# Design review of a minibinder against Legionella YedW

The target was the putative transcriptional regulatory protein YedW from Legionella, and the sequence used may be a single domain of it.

Target sequence: MNKKYILLIEDNESIRKSLVWALEEESYPIITASNGKLALNLLEKEPLPSLIILDLMMPEMDGWTFRDQQKRNARTREIPTIITSARNRLDEILHHFPNELLLPKPFDMNHLLAIIEQKISFN

Starting minibinder, 69 residues: SPLALFRAIPAFQAAVDKLPTLEEWQAAHERHKAALRKELEDLGDEEIDDKLELFDNFADWIIRRKQRQ

Co-folded model of the target and the binder:
């Protein structure tokens, strides 16, 4: 039986911990990475996450670099990925990644949870 | 503090859990937002605004959950 979890990639400690708190309140299994390098290391191990939540503006390795590496790897390219970013960056993101699932910050928790439920079955 | 948002959200939940009405939950929202703003006063205005908007989104989610109970 596959163990299903969400990988949250977010460098801001308070945002990361706030999201972990909220997702655990909804009973979602969640693992975190504070930067893209740590996230890529996690993706070398099994099981792979069922969904990735990615902040594109991480300082150590920005989300653009992580997403590019994810898409180049056959093991990881199909993992559903929600991309979060500042609202003023949406046009730039759509120019580089026209078909991404975007959730602008500050995102609506009910909208996030609806997307998660749509993309993942945890039964 | 880098943890101010993380602490503010559960603190607001705890306050809402002790209060009986939507009006009181909305008043608590404003009080906790004001307290969070004060904890963030050393940040730039744009960063403060971003974190307060995140707090508002979490607070709205908490209130909606409470209403469903």
């Amino acid at each position: 039986m596959n163990k299903k979890y969400i990988l949250l990639i977010e460098d801001n400690e308070s945002i990361r911990k706030s999201l972990v708190w909220a997702l655990e309140e909804e009973s979602y299994p969640i693992i975190t990475a504070s930067n893209g390098k740590l996230a890529l290391n996690l993706l070398e191990k099994e099981p792979l996450p069922s969904l990735i939540i990615l902040d594109l503006m991480m300082p150590e390795m920005d989300g653009w670099t992580f997403r590019d590496q994810q898409k180049r790897n056959a093991r990881t390219r199909e993992i559903p990925t929600i991309i979060t970013s500042a609202r003023n960056r949406l046009d730039e993101i759509l120019h580089h990644f026209p078909n991404e699932l975007l959730l602008p910050k500050p995102f609506d928790m009910n909208h996030l949870l609806a997307i998660i439920e749509q993309k993942i079955s945890f039964n | 503090s880098p943890l101010a948002l993380f602490r503010a959200i559960p603190a607001f939940q705890a306050a809402v859990d002790k209060l009986p009405t939507l009006e009181e939950w909305q008043a608590a929202h404003e009080r906790h937002k004001a307290a969070l703003r004060k904890e963030l006063e050393d940040l730039g205005d744009e960063e403060i605004d971003d974190k307060l908007e995140l707090f508002d989104n979490f607070a709205d989610w908490i209130i909606r959950r409470k209403q469903r109970q």

The site lay along a target helix running from Glu13 to Glu26, with Trp21 exposed on its surface, and extended to a loop and helix spanning Pro106 to Leu113. The binder's opening loop and helix 1 followed the target from Glu13 to Trp21, while its helix 3 touched both parts of the site.

All structures here were computed, and every statement about binding rests on an assessment of those modelled interfaces, with nothing measured. Each mutant was compared with the parent, meaning the best design at that point.

## 1. Ile9 to Arg

Ile9, in binder helix 1, rested against target Trp21. With Arg in its place, predicted affinity fell sharply, and the parent was kept. The mutant could not be placed reliably on the target. A charged group was probably a poor substitute for compact hydrocarbon beside the indole ring.

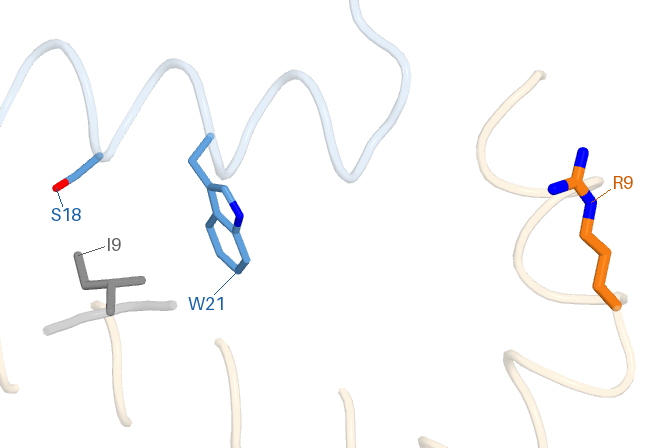
Ile9 to Arg, laid onto the parent's pose, with the old side chain gray, the new one orange, and target Ser18 and Trp21 blue. The close-ups each come from a single predicted structure, whose polar contacts are dashed; the description keeps to bonds found in a majority of the models.

## 2. Phe6 to Arg

The binder's Phe6, also in helix 1, lay against target Lys17 and made a backbone hydrogen bond to Ser18. Arg brought a large predicted loss and was dropped. No dependable complex emerged, perhaps because the mutation removed a flat nonpolar surface and put a positive charge beside that of Lys17.

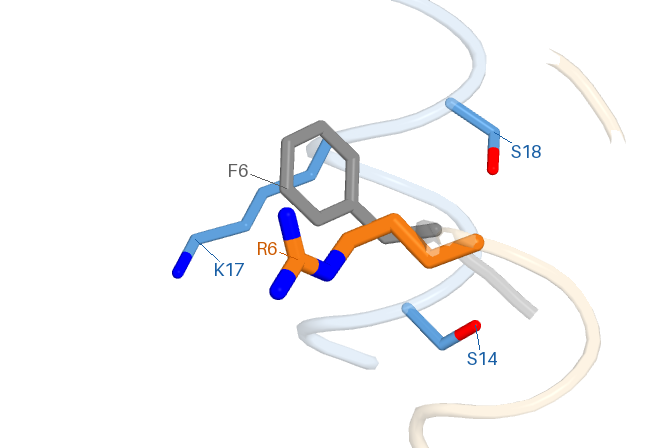
Phe6 to Arg, with target Ser14, Lys17 and Ser18.

## 3. Leu5 to Tyr

Leu5 in binder helix 1 only grazed target Ser14 and Ser18. Predicted affinity was far lower with Tyr, so Leu stayed. The binding mode became uncertain, which such light contacts do not readily explain, although there may have been too little room for a rigid ring.

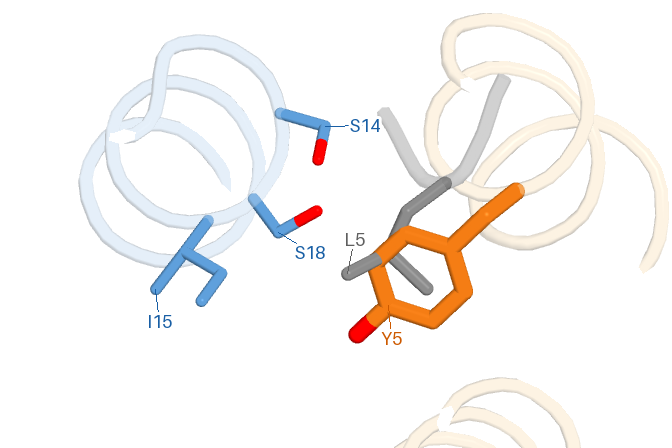
Leu5 to Tyr, near target Ser14, Ile15 and Ser18.

## 4. Phe6 to Tyr

This mutation added a hydroxyl to binder Phe6, the residue contacting target Lys17 and Ser18. Predicted affinity fell steeply, and Phe was retained. The model offered no trustworthy arrangement of the two proteins. Taken with the Arg mutant, this suggested that the position tolerated neither extra length nor a polar tip.

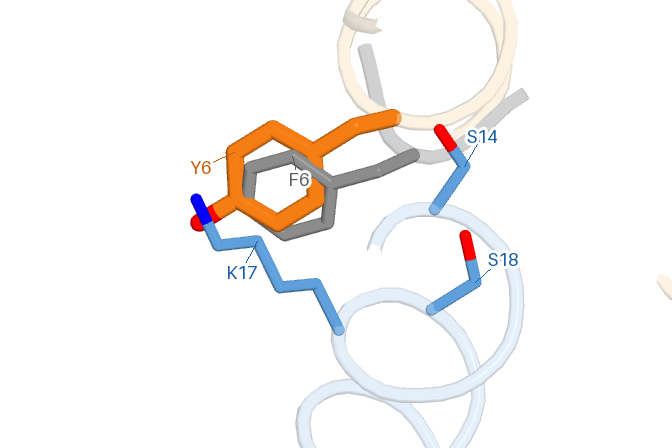
Phe6 to Tyr, beside target Ser14, Lys17 and Ser18.

## 5. Trp61 to Leu

From binder helix 3, Trp61 spanned target Trp21, Ala22, Glu26, Met109 and Leu113. Leu caused a large predicted loss and was not carried forward. No well-defined binding position remained. Leu is hydrophobic too, but was probably too small to bridge the two target helices as the indole had.

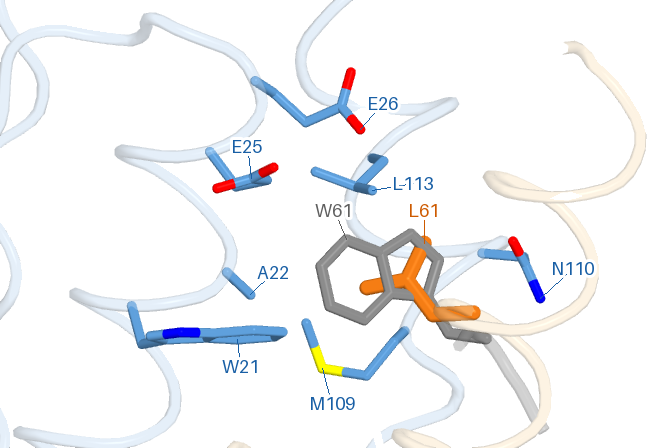
Trp61 to Leu, among target residues including Trp21, Ala22, Met109 and Leu113.

## 6. Pro10 to Tyr

Pro10 in binder helix 1 touched target Trp21. Predicted affinity was about the same with Tyr, and the parent stood. The new ring scarcely reached Trp21. Elsewhere, binder Phe6 gained a backbone hydrogen bond to target Ser14 as binder Pro2 lost one, and binder Trp61 picked up contact with target Glu25. These shifts may have cancelled out.

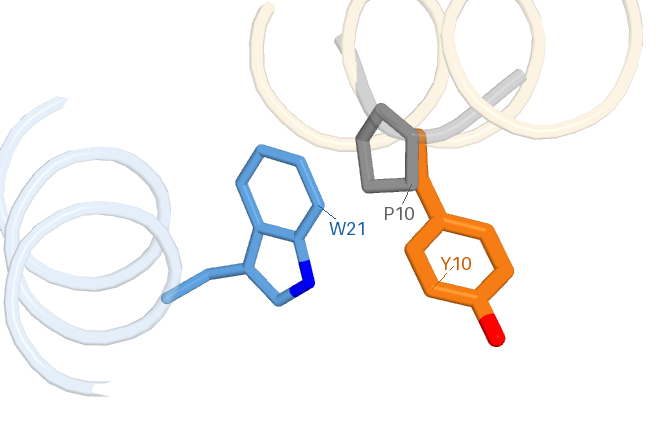
Pro10 to Tyr, with target Trp21.

## 7. Pro2 to Lys

In the binder's opening loop, Pro2 formed a backbone hydrogen bond to target Ser14. The Lys mutant had much lower predicted affinity and was set aside. Its placement on the target was unresolved. Lys can offer the same backbone carbonyl, so the cause may have been the loss of proline's rigidity, which could have held the loop in shape.

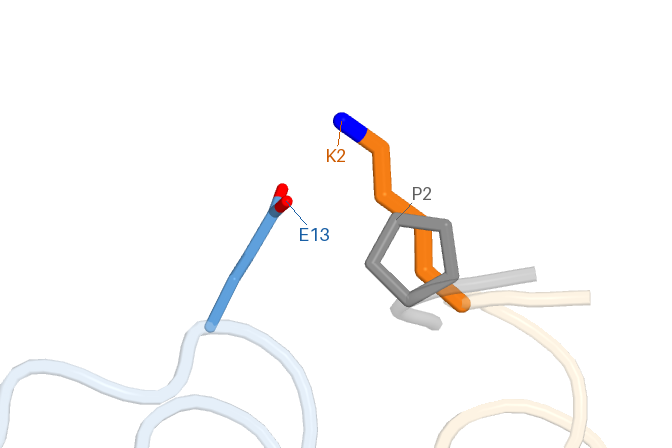
Pro2 to Lys, with target Glu13.

## 8. Phe58 to Asn

Phe58 in binder helix 3 nestled among target Ser18, Leu19, Ala22 and Met109. Predicted affinity fell heavily with Asn, leaving the parent in place. The mutant gave no reliable complex. A small amide would be expected to leave this mostly nonpolar patch unfilled and be costly to bury.

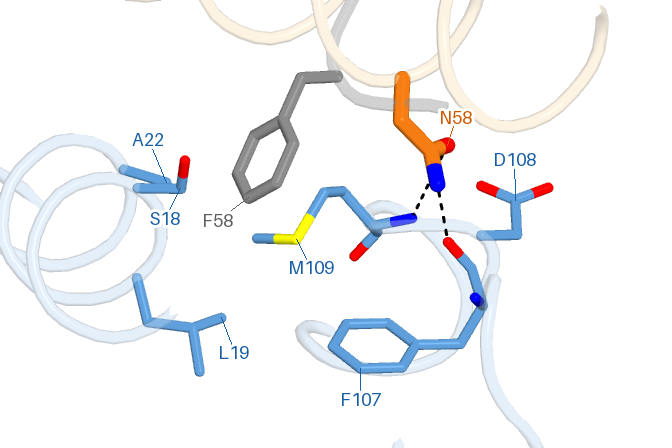
Phe58 to Asn, among target residues including Ser18, Leu19, Ala22 and Met109.

## 9. Leu54 to Ala

Leu54, a turn earlier in binder helix 3, contacted target Ile15 and Pro106. Trimming it to Ala produced a large predicted loss, and Leu was kept. The model no longer settled on a binding mode, plausibly because a lone methyl group could not reach those hydrophobic partners.

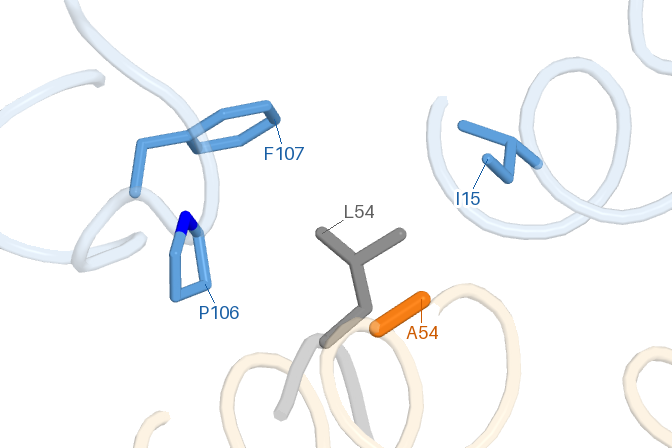
Leu54 to Ala, with target Ile15, Pro106 and Phe107.

## 10. Asn57 to Ser

Asn57 in binder helix 3 lay against target Pro106 and Phe107 and hydrogen bonded to the Phe107 backbone. Predicted affinity rose with Ser, and this mutant became the parent.

Ser57 gave up that packing but bonded to the backbones of both Phe107 and Met109. A short hydroxyl side chain, able to donate and accept, probably fitted the target loop more closely. Elsewhere, binder Leu3 and Phe6 gained contacts with target Ser14, binder Glu53 formed a salt bridge with target Arg87, and binder Ile62 lost contact with target Trp21.

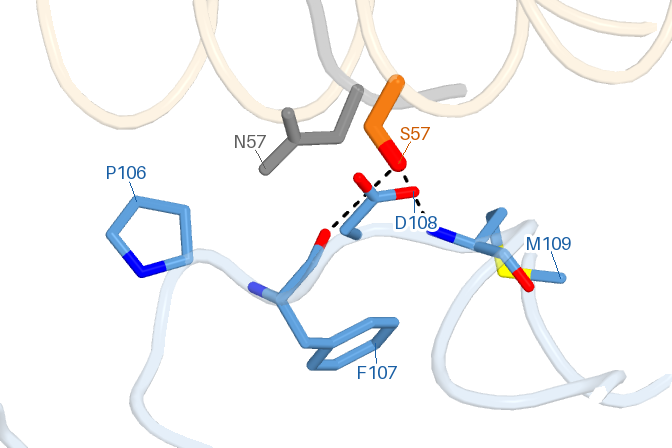
Asn57 to Ser, beside target Pro106, Phe107, Asp108 and Met109.

## 11. Gln13 to Lys

The binder's Gln13, in helix 1, leaned on target Trp21. Lys gave a predicted gain and was carried forward alongside Ser57. It kept the Trp21 contact, while a salt bridge between binder Arg68 and target Glu26 disappeared. The contacts do not explain the gain, though a positive charge might suit the indole and the nearby target Glu25.

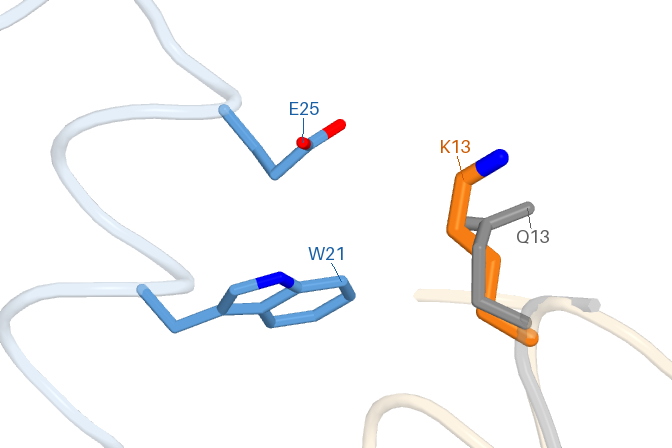
Gln13 to Lys, with target Trp21 and Glu25.

## 12. Ile9 to Val

This mutation took one carbon from binder Ile9, which lay against target Trp21. Predicted affinity was lower, so Ile remained. Val still touched Trp21, while binder Phe6 gained a backbone hydrogen bond to target Ser18 and binder Leu3 lost contact with target Lys17. Together with the Arg result, this suggested a need for a nonpolar side chain of about isoleucine's size.

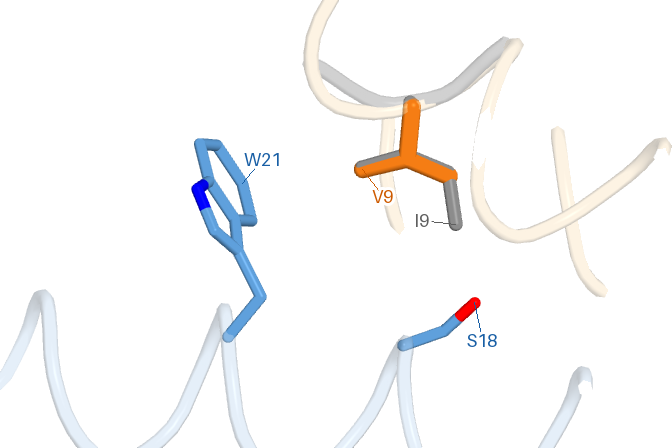
Ile9 to Val, near target Ser18 and Trp21.

## 13. Trp61 to Gln

In this parent, binder Trp61 touched target Trp21, Ala22, Glu25, Glu26, Met109 and Leu113, and hydrogen bonded to Glu26. The predicted loss with Gln was large, and the mutant was discarded. It had no credible docked position. Gln can donate a hydrogen bond and Leu offers a nonpolar surface, but the site apparently favored the broad indole, which does both.

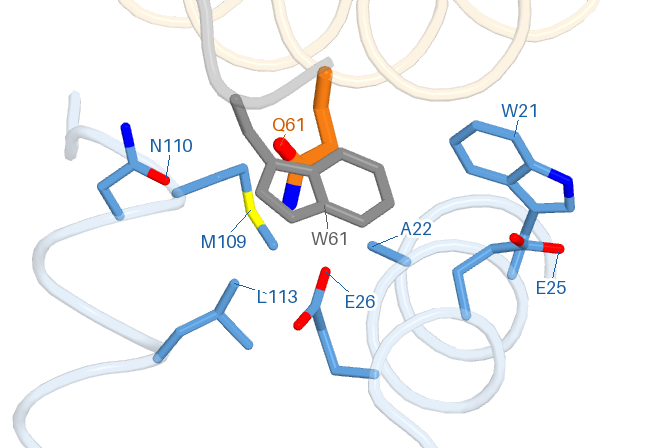
Trp61 to Gln, among target residues including Trp21, Glu25, Glu26 and Met109.

## 14. Arg65 to Lys

Arg65 in binder helix 3 formed salt bridges with target Glu25 and Glu26 and also rested on Glu26. Lys left predicted affinity essentially unchanged, and Arg was retained. Lys65 kept the Glu26 salt bridge and hydrogen bonded to the Glu25 backbone, so either positive side chain seemed able to serve this acidic edge.

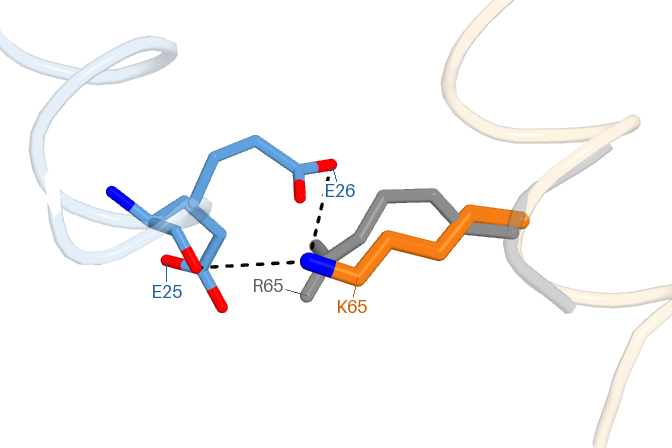
Arg65 to Lys, with target Glu25 and Glu26.

## 15. Pro10 to Met

Binder Pro10 still sat against target Trp21 in the parent. Predicted affinity was higher with Met, which joined Ser57 and Lys13 in the new parent.

Met10 also contacted Trp21, and binder Ile62 regained its contact with that ring. Binder Phe6 settled against target Ser14 and Ser18, while binder Leu3 lost its packing with Ser14. A flexible chain may have followed the indole better than the rigid rings of Pro or Tyr, letting helix 1 seat more snugly.

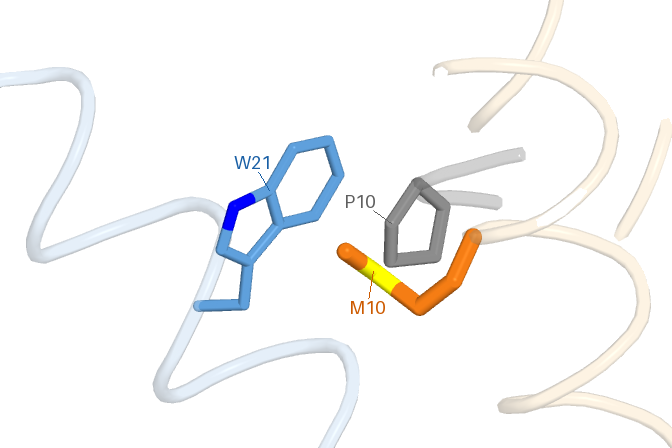
Pro10 to Met, beside target Trp21.

## 16. Met10 to Lys

Binder Met10, lying on target Trp21, was exchanged for a charged residue of similar length. Predicted affinity held about level, and Met stayed. Lys maintained the contact, probably through its methylene groups, suggesting that a long, flexible chain mattered more here than sulfur or neutrality.

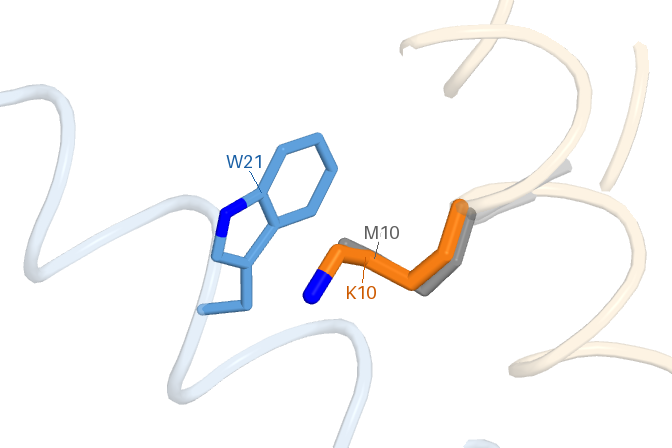
Met10 to Lys, with target Trp21.

## 17. Glu53 to Gln

Glu53 in binder helix 3 touched target Pro106, and in this parent it no longer formed the salt bridge with Arg87. Gln brought no clear predicted gain or loss and was not adopted. It preserved the Pro106 contact, so the negative charge appeared to contribute little.

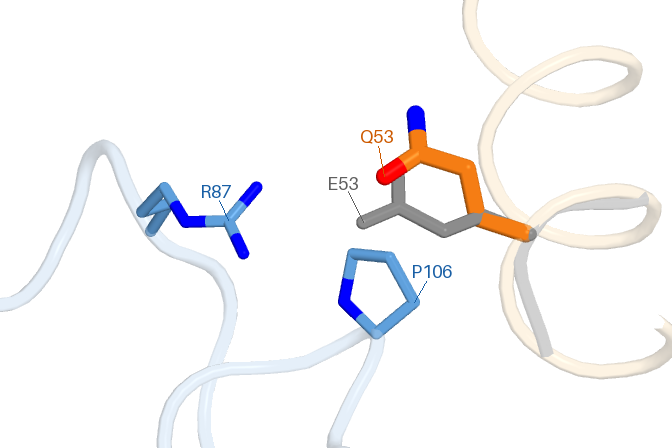
Glu53 to Gln, with target Arg87 and Pro106.

## 18. Leu5 to Ala

Binder Leu5 now lay against target Ser14 and made a backbone hydrogen bond to it. Predicted affinity fell with Ala, and the parent was kept. Ala5 only brushed Ser14, while binder Leu54 gained contact with that serine and lost target Phe107. Since Tyr had also fared poorly, a medium-sized aliphatic residue probably filled this space best.

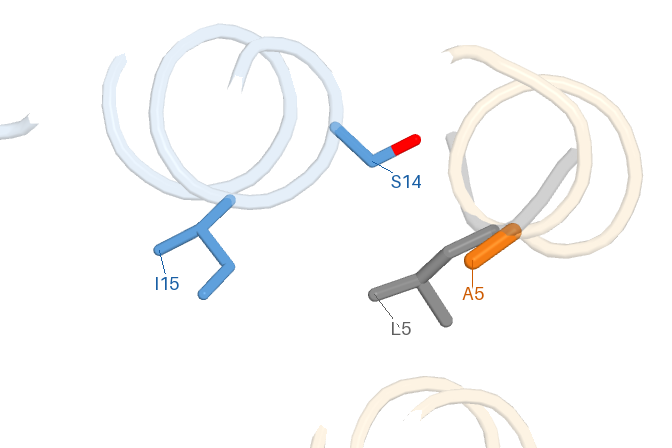
Leu5 to Ala, near target Ser14 and Ile15.

## The resulting design

The best design combined Asn57 to Ser, Gln13 to Lys and Pro10 to Met. Its predicted affinity was far higher than that of the starting design, and its interface was modelled with confidence.

Final sequence: SPLALFRAIMAFKAAVDKLPTLEEWQAAHERHKAALRKELEDLGDEEIDDKLELFDSFADWIIRRKQRQ

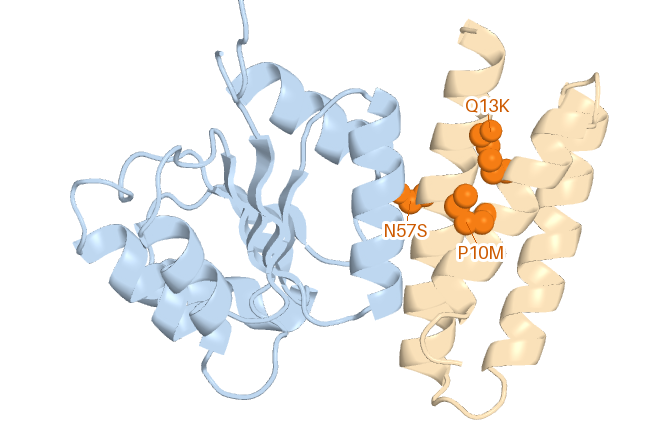
The final complex, with the target pale blue, the binder pale orange, and side chains that differ from the start as orange spheres.

## What this target wants from a binder

The predictions favored a hydrophobic core on binder helix 3: Leu54 against target Ile15 and Phe107, Phe58 over Leu19, Ala22 and Met109, and Trp61 reaching from Trp21 to Leu113. Beside this core, they preferred a small hydroxyl at binder position 57, bonded to the backbones of target Phe107 and Met109. Arg and Lys served about equally at binder position 65, facing target Glu25 and Glu26.

At the binder's other end, the predictions favored Pro2, Leu5 and Phe6 around target Ser14, with Phe6 also covering Lys17 and Ser18. Target Trp21 was best surrounded by binder Ile9, a long flexible residue such as Met or Lys at position 10, and Lys13. Charge at binder position 53 seemed optional. Binder Asp50 paired with target Arg87 in the final model, but its contribution was not tested.

The predictions argued against smaller side chains at binder positions 54, 58 and 61, polar tips at position 6, and Lys in place of Pro2. They also disfavored shortening Leu5 or Ile9, a bulky ring at position 5, and Arg at position 9. Even conservative mutations called for care in this region, since one added hydroxyl on Phe6 or one carbon removed from Ile9 was enough to lower predicted affinity.